User: Which surface does this nanobody cover on its target, an RNA-binding protein from Leptospiraceae?

Target: MSSLVAIDGFNLIYKFPETEELMYQNQLGKARAVVLEWIELYSKKKKNQTFHVFFDGKKEIASEVYQETFGKLHVYFSRERKADDLIKEFVRTQARPSDVQVVSSDKEIFFHAKKWGARPISSEEFAALILAETSPKKAEPDSEDYKDKKLGSEEMEYWKNLFRKGR

Starting nanobody: QVQLVESGGGLVQAGDSLRLSCAASGRTSSIDLMGWFRQAPGKERERVASINVIFGVTDYADSVKGRFTISRDNAKRTLYLQMNTLKPEDTAVYYCAARTRDLSLYWGQGTQVTVSS

The two are predicted to dock like this:
């Protein structure tokens, strides 16, 4: 079992209708927040794994890579480089690349991961794993705390209620 | 060309702490992975801890997990190993290692750590 999961953030975003739509509406920040919440929930069921999510970023800081945390997730933003270059460097600089599972549907990232002995998985397959682990068995949420009428598709309300958990 | 110089070794008693330092000089901008290795008398050299330079992701041998902490000061180009709750089994020569983007591997001369009961 791999002990690190490296995720191509925007590649994964486009595999969910909800977050893909947010991208088309130029709501990058919201799309990113939603997919991170889904990954974070998934990560709670995965002991002994660390999650590292990579996005393209803007040149706003002195360091080459901007890092932050989101719950248990490590989130990285590239300065001038593409996120795919950052993921490749992440794999190459691990002491044991075979401990890394790489989530992306990008062929160059997939091939690079294999070359270094890491374990690639497509974003489509990982999206299916997220849905399987985070879907409620009964969809009976009743939280209205942060309901935004303008944003409320039935699917988004479902996901917002799941992450809220009545808290 | 990269040069690595370790310091901070010595003789201590079981339960004590030590902090090793490794100063890197030369063409250090190409370093992408650093670590500490150790070699006890009659044993093979083993990896103790590592850190990738850009992401700060650490990895530890099971025998030191929870007791040792690797860290790096980018401004000083210095790698550290904080060793807590030292045991006689930790007695070894400790080596700093660095890998560059072209996969060249560089070693320091080593620093002796001796833990007496």
């Amino acid at each position: 079992m791999s002990s690190l999961v490296a995720i191509d953030g925007f590649n994964l975003i486009y595999k969910f209708p909800e977050t893909e739509e947010l991208m088309y509406q130029n709501q990058l920040g919201k799309a990113r927040a939603v997919v991170l919440e889904w990954i974070e929930l998934y990560s709670k069921k995965k002991k002994n794994q660390t999650f590292h999510v990579f996005f393209d970023g803007k040149k706003e800081i002195a360091s080459e890579v901007y890092q932050e945390t989101f719950g248990k997730l490590h989130v990285y933003f590239s300065r001038e480089r593409k996120a795919d270059d950052l993921i490749k460097e992440f794999v190459r600089t691990q002491a044991r690349p075979s401990d890394v599972q790489v989530v992306s549907s990008d062929k160059e990232i997939f091939f690079h991961a294999k070359k270094w002995g890491a374990r690639p998985i497509s974003s489509e397959e990982f999206a299916a794993l997220i849905l399987a682990e985070t879907s409620p068995k009964k969809a009976e949420p009743d939280s209205e705390d942060y309901k935004d009428k303008k944003l409320g598709s039935e699917e988004m309300e479902y996901w917002k209620n799941l992450f809220r958990k009545g808290r | 060309q990269v040069q690595l110089v370790e310091s901070g070794g010595g003789l201590v008693q079981a339960g004590d702490s030590l902090r090793l330092s490794c100063a890197a000089s030369g063409r250090t901008s190409s370093i992408d992975l650093m670590g500490w290795f150790r070699q006890a008398p009659g044993k093979e050299r083993e990896r103790v801890a590592s850190i990738n330079v850009i992401f700060g992701v650490t990895d530890y041998a099971d025998s030191v997990k929870g007791r040792f902490t690797i860290s790096r000061d980018n401004a000083k180009r210095t790698l550290y190993l904080q060793m807590n709750t030292l045991k006689p089994e930790d007695t070894a020569v400790y080596y700093c290692a660095a890998r560059t983007r072209d996969l060249s591997l560089y070693w320091g001369q080593g620093t002796q750590v001796t833990v007496s009961s």

Expert: It covers a helix bearing target Glu89, Phe90, Arg92 and Thr93, plus neighbouring strands and loops. Numbering is sequential along each chain, not by an antibody scheme. All structures and binding outcomes here are computed, not measured.

User: Binder Ser29, in CDR1, has no lasting target contact. What is the predicted effect of S29D?

Expert: None. The pose shifts, but aspartate finds no partner either, so the starting design remains the incumbent, the best so far.

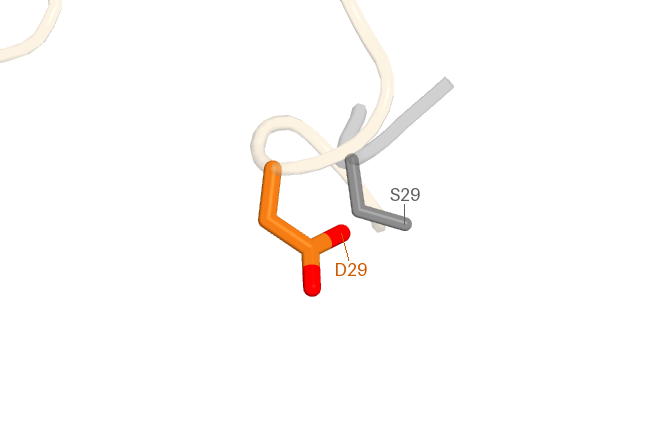
S29D, with no target residue near enough to draw; close-ups show old side chains gray, new ones orange and target residues blue. Only one of the repeated predictions is pictured each time, with dashes for its possible hydrogen bonds; the text goes by what most predictions agree on, which may be fewer bonds.

User: Ile54, in CDR2, rests against target Val65 and Glu89. Is I54F predicted to bind more strongly, more weakly or the same?

Expert: More weakly. The variant cannot be placed reliably; perhaps the ring is too bulky.

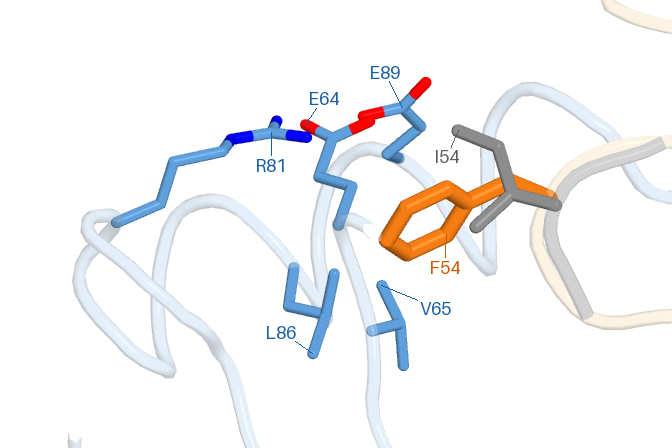
I54F beside target Val65 and Glu89.

User: Leu103, in CDR3, lies against target Trp116. Is L103Q predicted to be beneficial, detrimental or neutral?

Expert: Beneficial, and it becomes the incumbent. Glutamine only grazes target Arg92, but the pose shifts, and binder Asn52 gains a hydrogen bond to target Thr93's backbone. The benefit may be indirect.

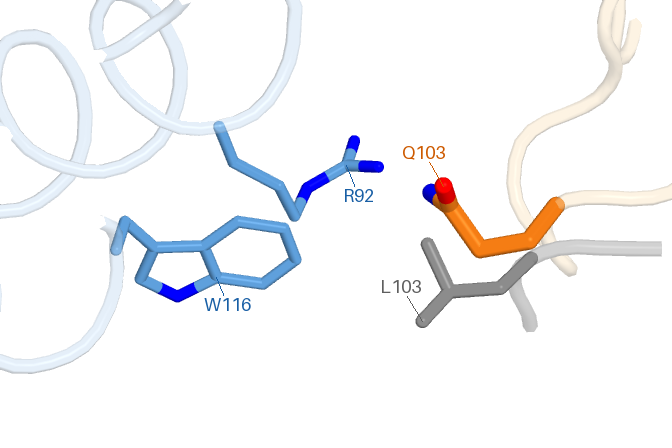
L103Q with target Arg92 and Trp116.

User: Asp32, in CDR1, forms a salt bridge with target Arg92 and touches Thr93. Would D32K strengthen predicted binding?

Expert: No, it would weaken it greatly. Lysine still touches Thr93, but reversing the charge removes the bridge, the likely cause.

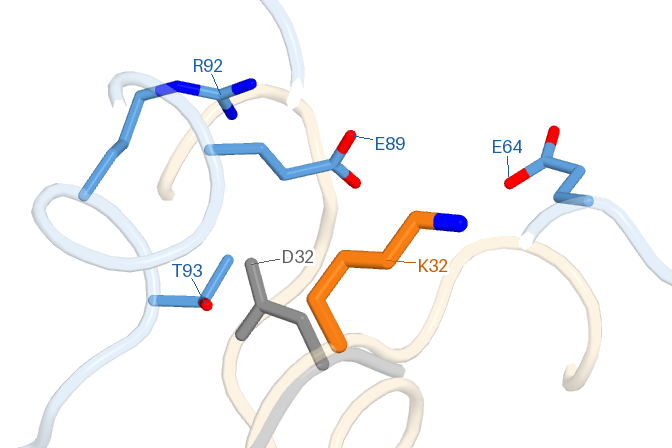
D32K near target Arg92 and Thr93.

User: From that same bridging aspartate, what is the forecast for D32E?

Expert: Improvement, and it is kept. In a shifted pose, glutamate retains the bridge and lies along target Glu89, Arg92 and Thr93. Its extra length probably improves the fit, despite Glu89's like charge.

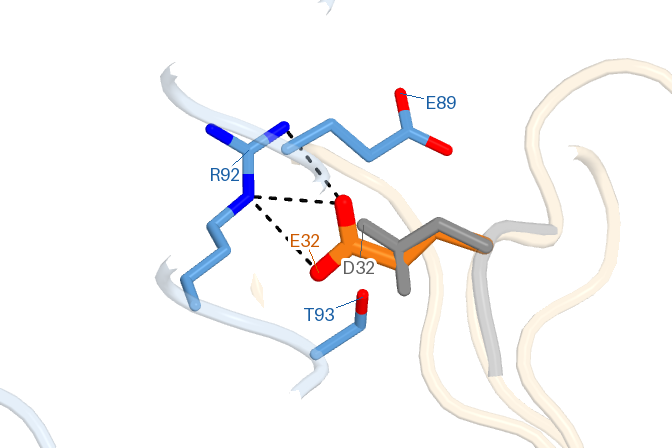
D32E with target Glu89, Arg92 and Thr93.

User: Phe55, in CDR2, nestles among target Phe54, Tyr76, Leu86, Glu89 and Phe90. Arg99, in CDR3, hydrogen-bonds to target Arg92's backbone and touches Trp159. Where do predictions put F55M+R99Y: stronger, weaker or unchanged?

Expert: Much weaker, with no dependable pose. Losing the ring from an aromatic pocket could explain it, but the edits cannot be separated.

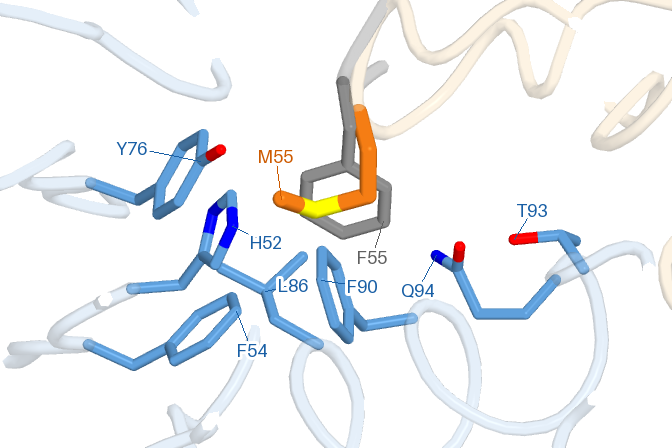
F55M amid target Phe54, Tyr76 and Phe90.

User: Leu33, in CDR1, contacts target Thr93 and Phe163. Which predicted label suits L33D?

Expert: Strongly detrimental. No convincing complex emerges, possibly because a charge is costly to bury where leucine sat.

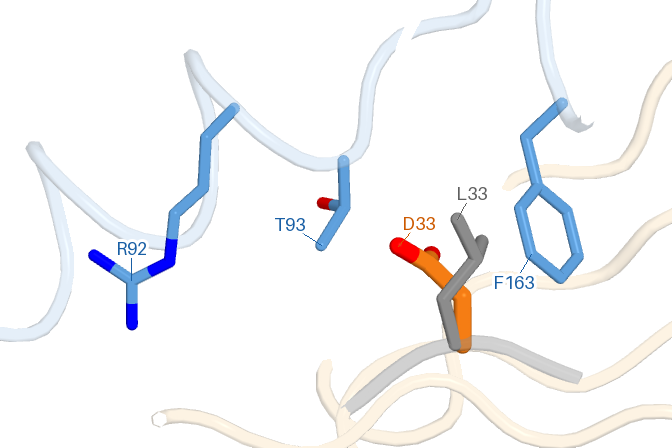
L33D near target Thr93 and Phe163.

User: Binder Ile54 now touches just target Val65. Would I54N be expected to strengthen binding?

Expert: Yes, and it joins the incumbent. Asparagine keeps that contact and hydrogen-bonds to target Glu89, although binder Arg101 loses its salt bridge there. A compact polar side chain seems to suit this acidic neighbour.

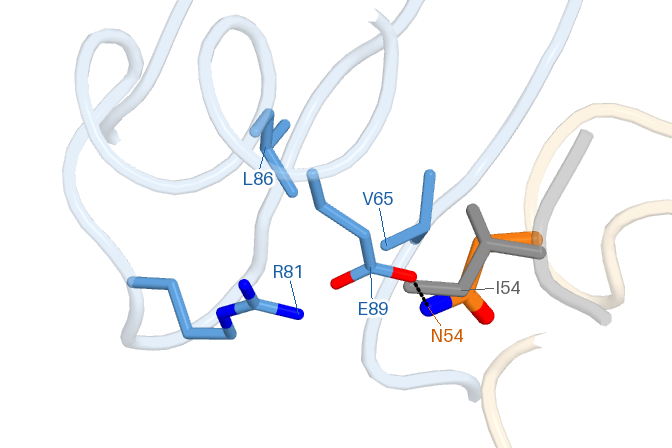
I54N with target Val65 and Glu89.

User: Leu33 touches target Thr93, while Gly35, also in CDR1, has no stable contact. What is predicted for L33I+G35N?

Expert: Decline. Isoleucine still meets Thr93 and asparagine gains nothing, while binder Glu32 loses packing against target Arg92. Either edit could be responsible.

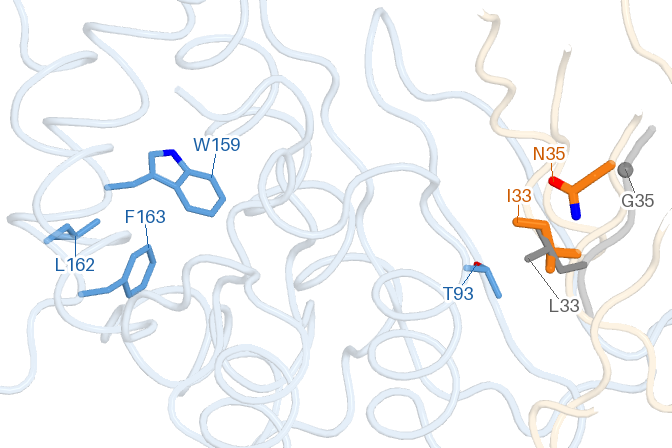
L33I+G35N near target Thr93 and Phe163.

User: Binder Phe55 occupies its pocket, and Arg99 bonds to target Arg92's backbone. How do predictions sort F55H+R99P?

Expert: As a far weaker binder, with no trustworthy placement. Histidine is more polar than phenylalanine and proline restricts the backbone, so either might be disruptive.

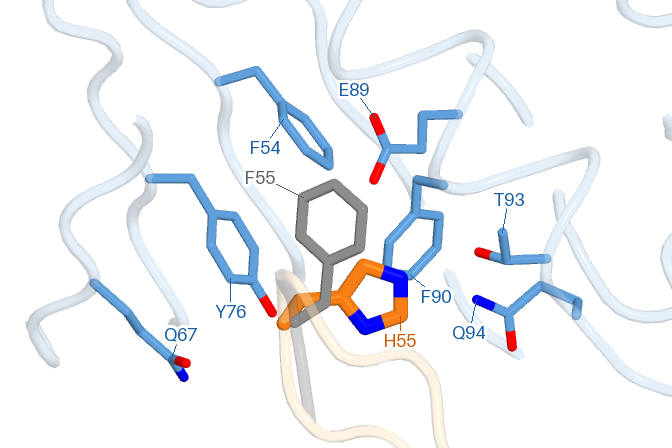
F55H among target Phe54, Tyr76 and Phe90.

User: Binder Glu32 bridges to target Arg92 and touches Glu89 and Thr93. Is E32K modelled as beneficial, detrimental or neutral?

Expert: Severely detrimental. The pose moves, and lysine pairs with target Glu64 while approaching the positive Arg81. The new bridge apparently cannot replace the one to Arg92.

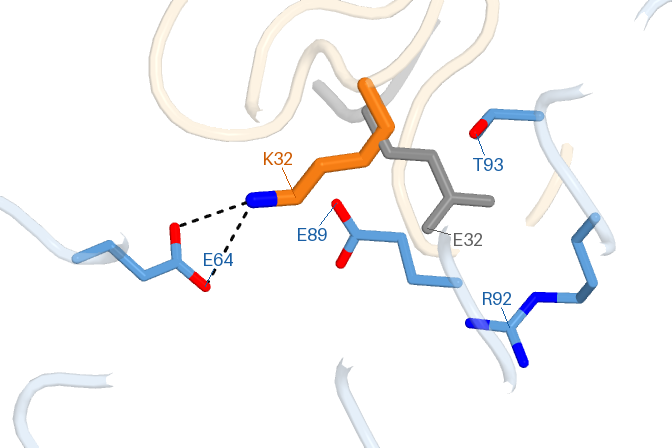
E32K with target Glu64, Glu89 and Arg92.

User: Val57, in CDR2, touches target Phe90, and binder Arg99 still bonds to Arg92's backbone. Would V57L+R99K raise predicted affinity?

Expert: Yes, and both edits carry forward. Leucine reaches target His52 as well as Phe90, while lysine merely brushes Arg92. Fuller hydrophobic packing is a plausible reason, though neither edit is tested alone.

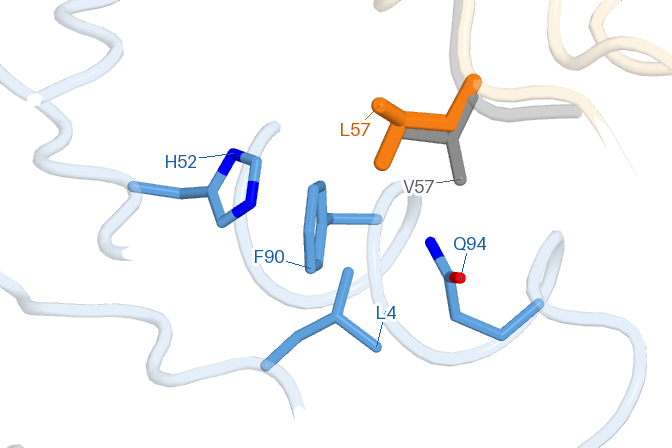
V57L beside target His52 and Phe90.

User: Asn52, in CDR2, touches and hydrogen-bonds to target Thr93. What is the expected consequence of N52D?

Expert: A steep decline. Aspartate stays against Thr93 but bonds to target Gln94 instead. The Thr93 bond may need asparagine's hydrogen donor, or the charge may be poorly tolerated.

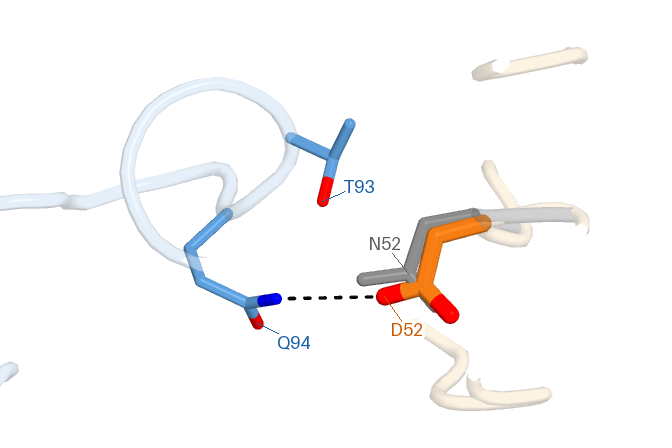
N52D with target Thr93 and Gln94.

User: Binder Asn54 touches target Val65 and bonds to Glu89. Is N54P predicted stronger, weaker or unchanged?

Expert: Far weaker. Proline contacts target Glu89 and Thr93 but cannot donate a hydrogen bond. The pose shifts and binder Glu32 and Leu33 lose packing, suggesting a distorted loop.

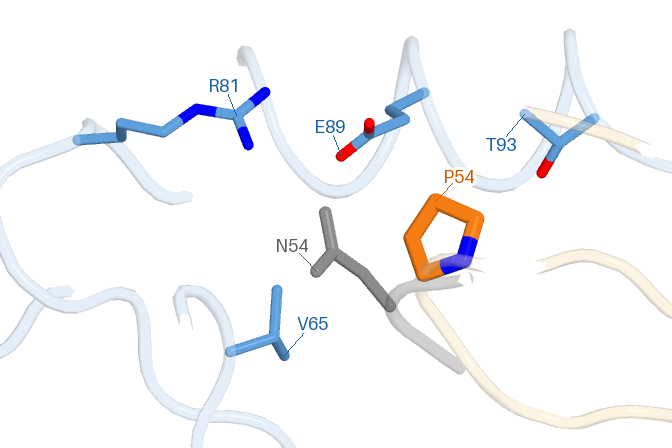
N54P with target Val65, Glu89 and Thr93.

User: Arg101, in CDR3, forms a salt bridge with target Glu64, near the positive Arg81 and Arg92. What label do predictions give R101W?

Expert: Highly detrimental. The binding mode becomes uncertain. A bulky, neutral ring gives up the bridge and probably suits this charged patch poorly.

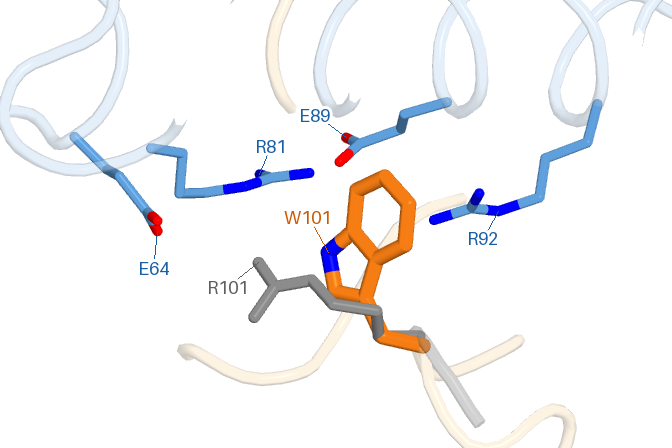
R101W near target Glu64, Arg81 and Arg92.

User: Binder Phe55 sits against target Phe54, Tyr76, Glu89 and Phe90. Would F55D tighten predicted binding?

Expert: No, it would weaken it sharply, leaving no reliable pose. Aspartate would presumably underfill the pocket and repel Glu89.

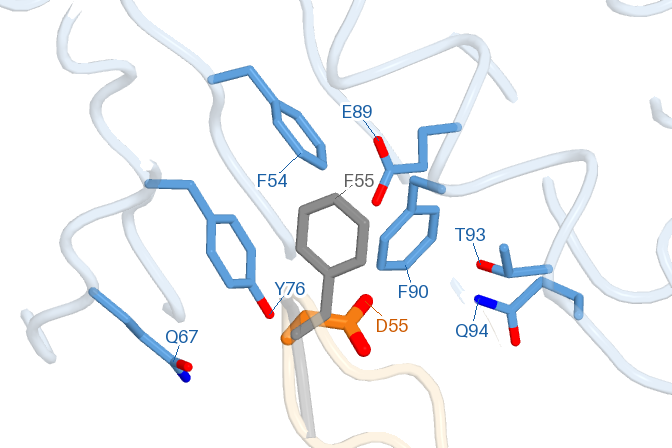
F55D amid target Phe54, Tyr76, Glu89 and Phe90.

User: With the same phenylalanine contacts to start from, what is the forecast for F55L?

Expert: A large decline. Leucine touches the same aromatic residues plus target Leu86, and its backbone bonds to Gln67. But the pose shifts, and binder Glu32 loses packing against target Arg92 and Thr93. Hydrophobicity alone seems insufficient; the ring's shape probably matters.

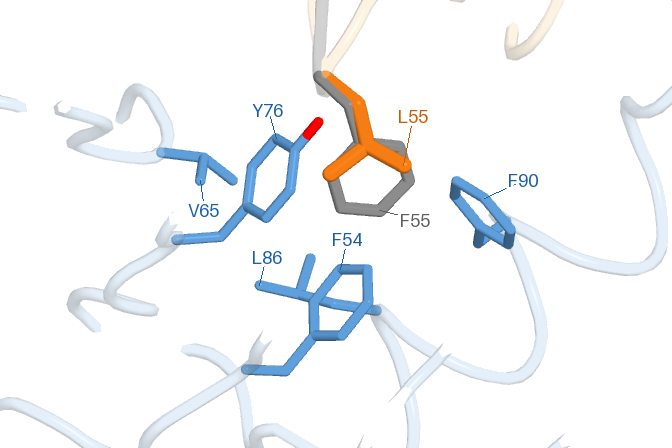
F55L among target Phe54, Tyr76, Leu86 and Phe90.

User: Binder Glu32 lies along target Glu89 and Thr93 and bridges to Arg92. In which predicted bin does E32Q fall?

Expert: Weaker binder. Glutamine touches and hydrogen-bonds to Glu89 but loses Arg92 and Thr93. Since its size barely changes, the missing negative charge is the likely cause.

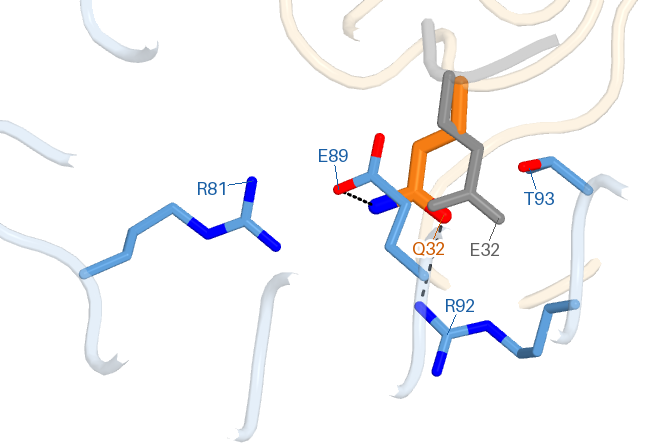
E32Q with target Glu89, Arg92 and Thr93.

User: Which design comes out best?

Expert: The one carrying D32E+I54N+V57L+R99K+L103Q, predicted to bind far better than the start, with a confidently modelled interface.

Its sequence: QVQLVESGGGLVQAGDSLRLSCAASGRTSSIELMGWFRQAPGKERERVASINVNFGLTDYADSVKGRFTISRDNAKRTLYLQMNTLKPEDTAVYYCAAKTRDQSLYWGQGTQVTVSS

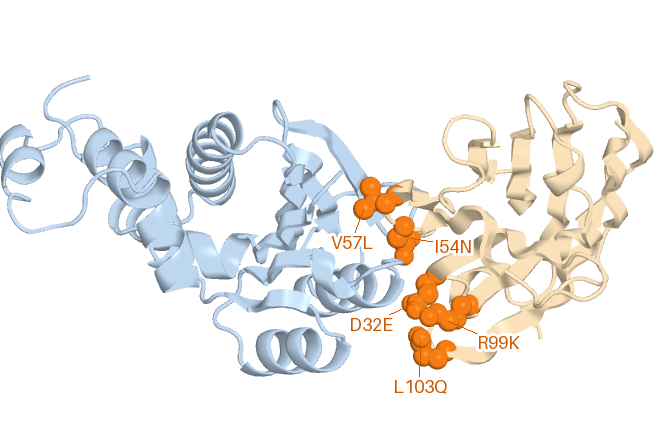
The final complex, target pale blue and binder pale orange, with changed side chains as orange spheres.

User: What does this target want from a binder?

Expert: The predictions favor phenylalanine at binder position 55, among target Phe54, Tyr76 and Phe90, and an acid at 32, preferably glutamate, facing target Arg92. They favor asparagines at 52 and 54, hydrogen-bonding to target Thr93 and Glu89, and arginine at 101, pairing with target Glu64.

Leucines at binder 33 and 57 supply packing, though support for 57 comes only from a paired edit. Glutamine at 103 seems to help indirectly. Binder Asp59 bridges to target Arg96 but is untested.

The predictions disfavor lysine or glutamine at binder 32, aspartate at 33, 52 or 55, leucine at 55, phenylalanine or proline at 54, and tryptophan at 101.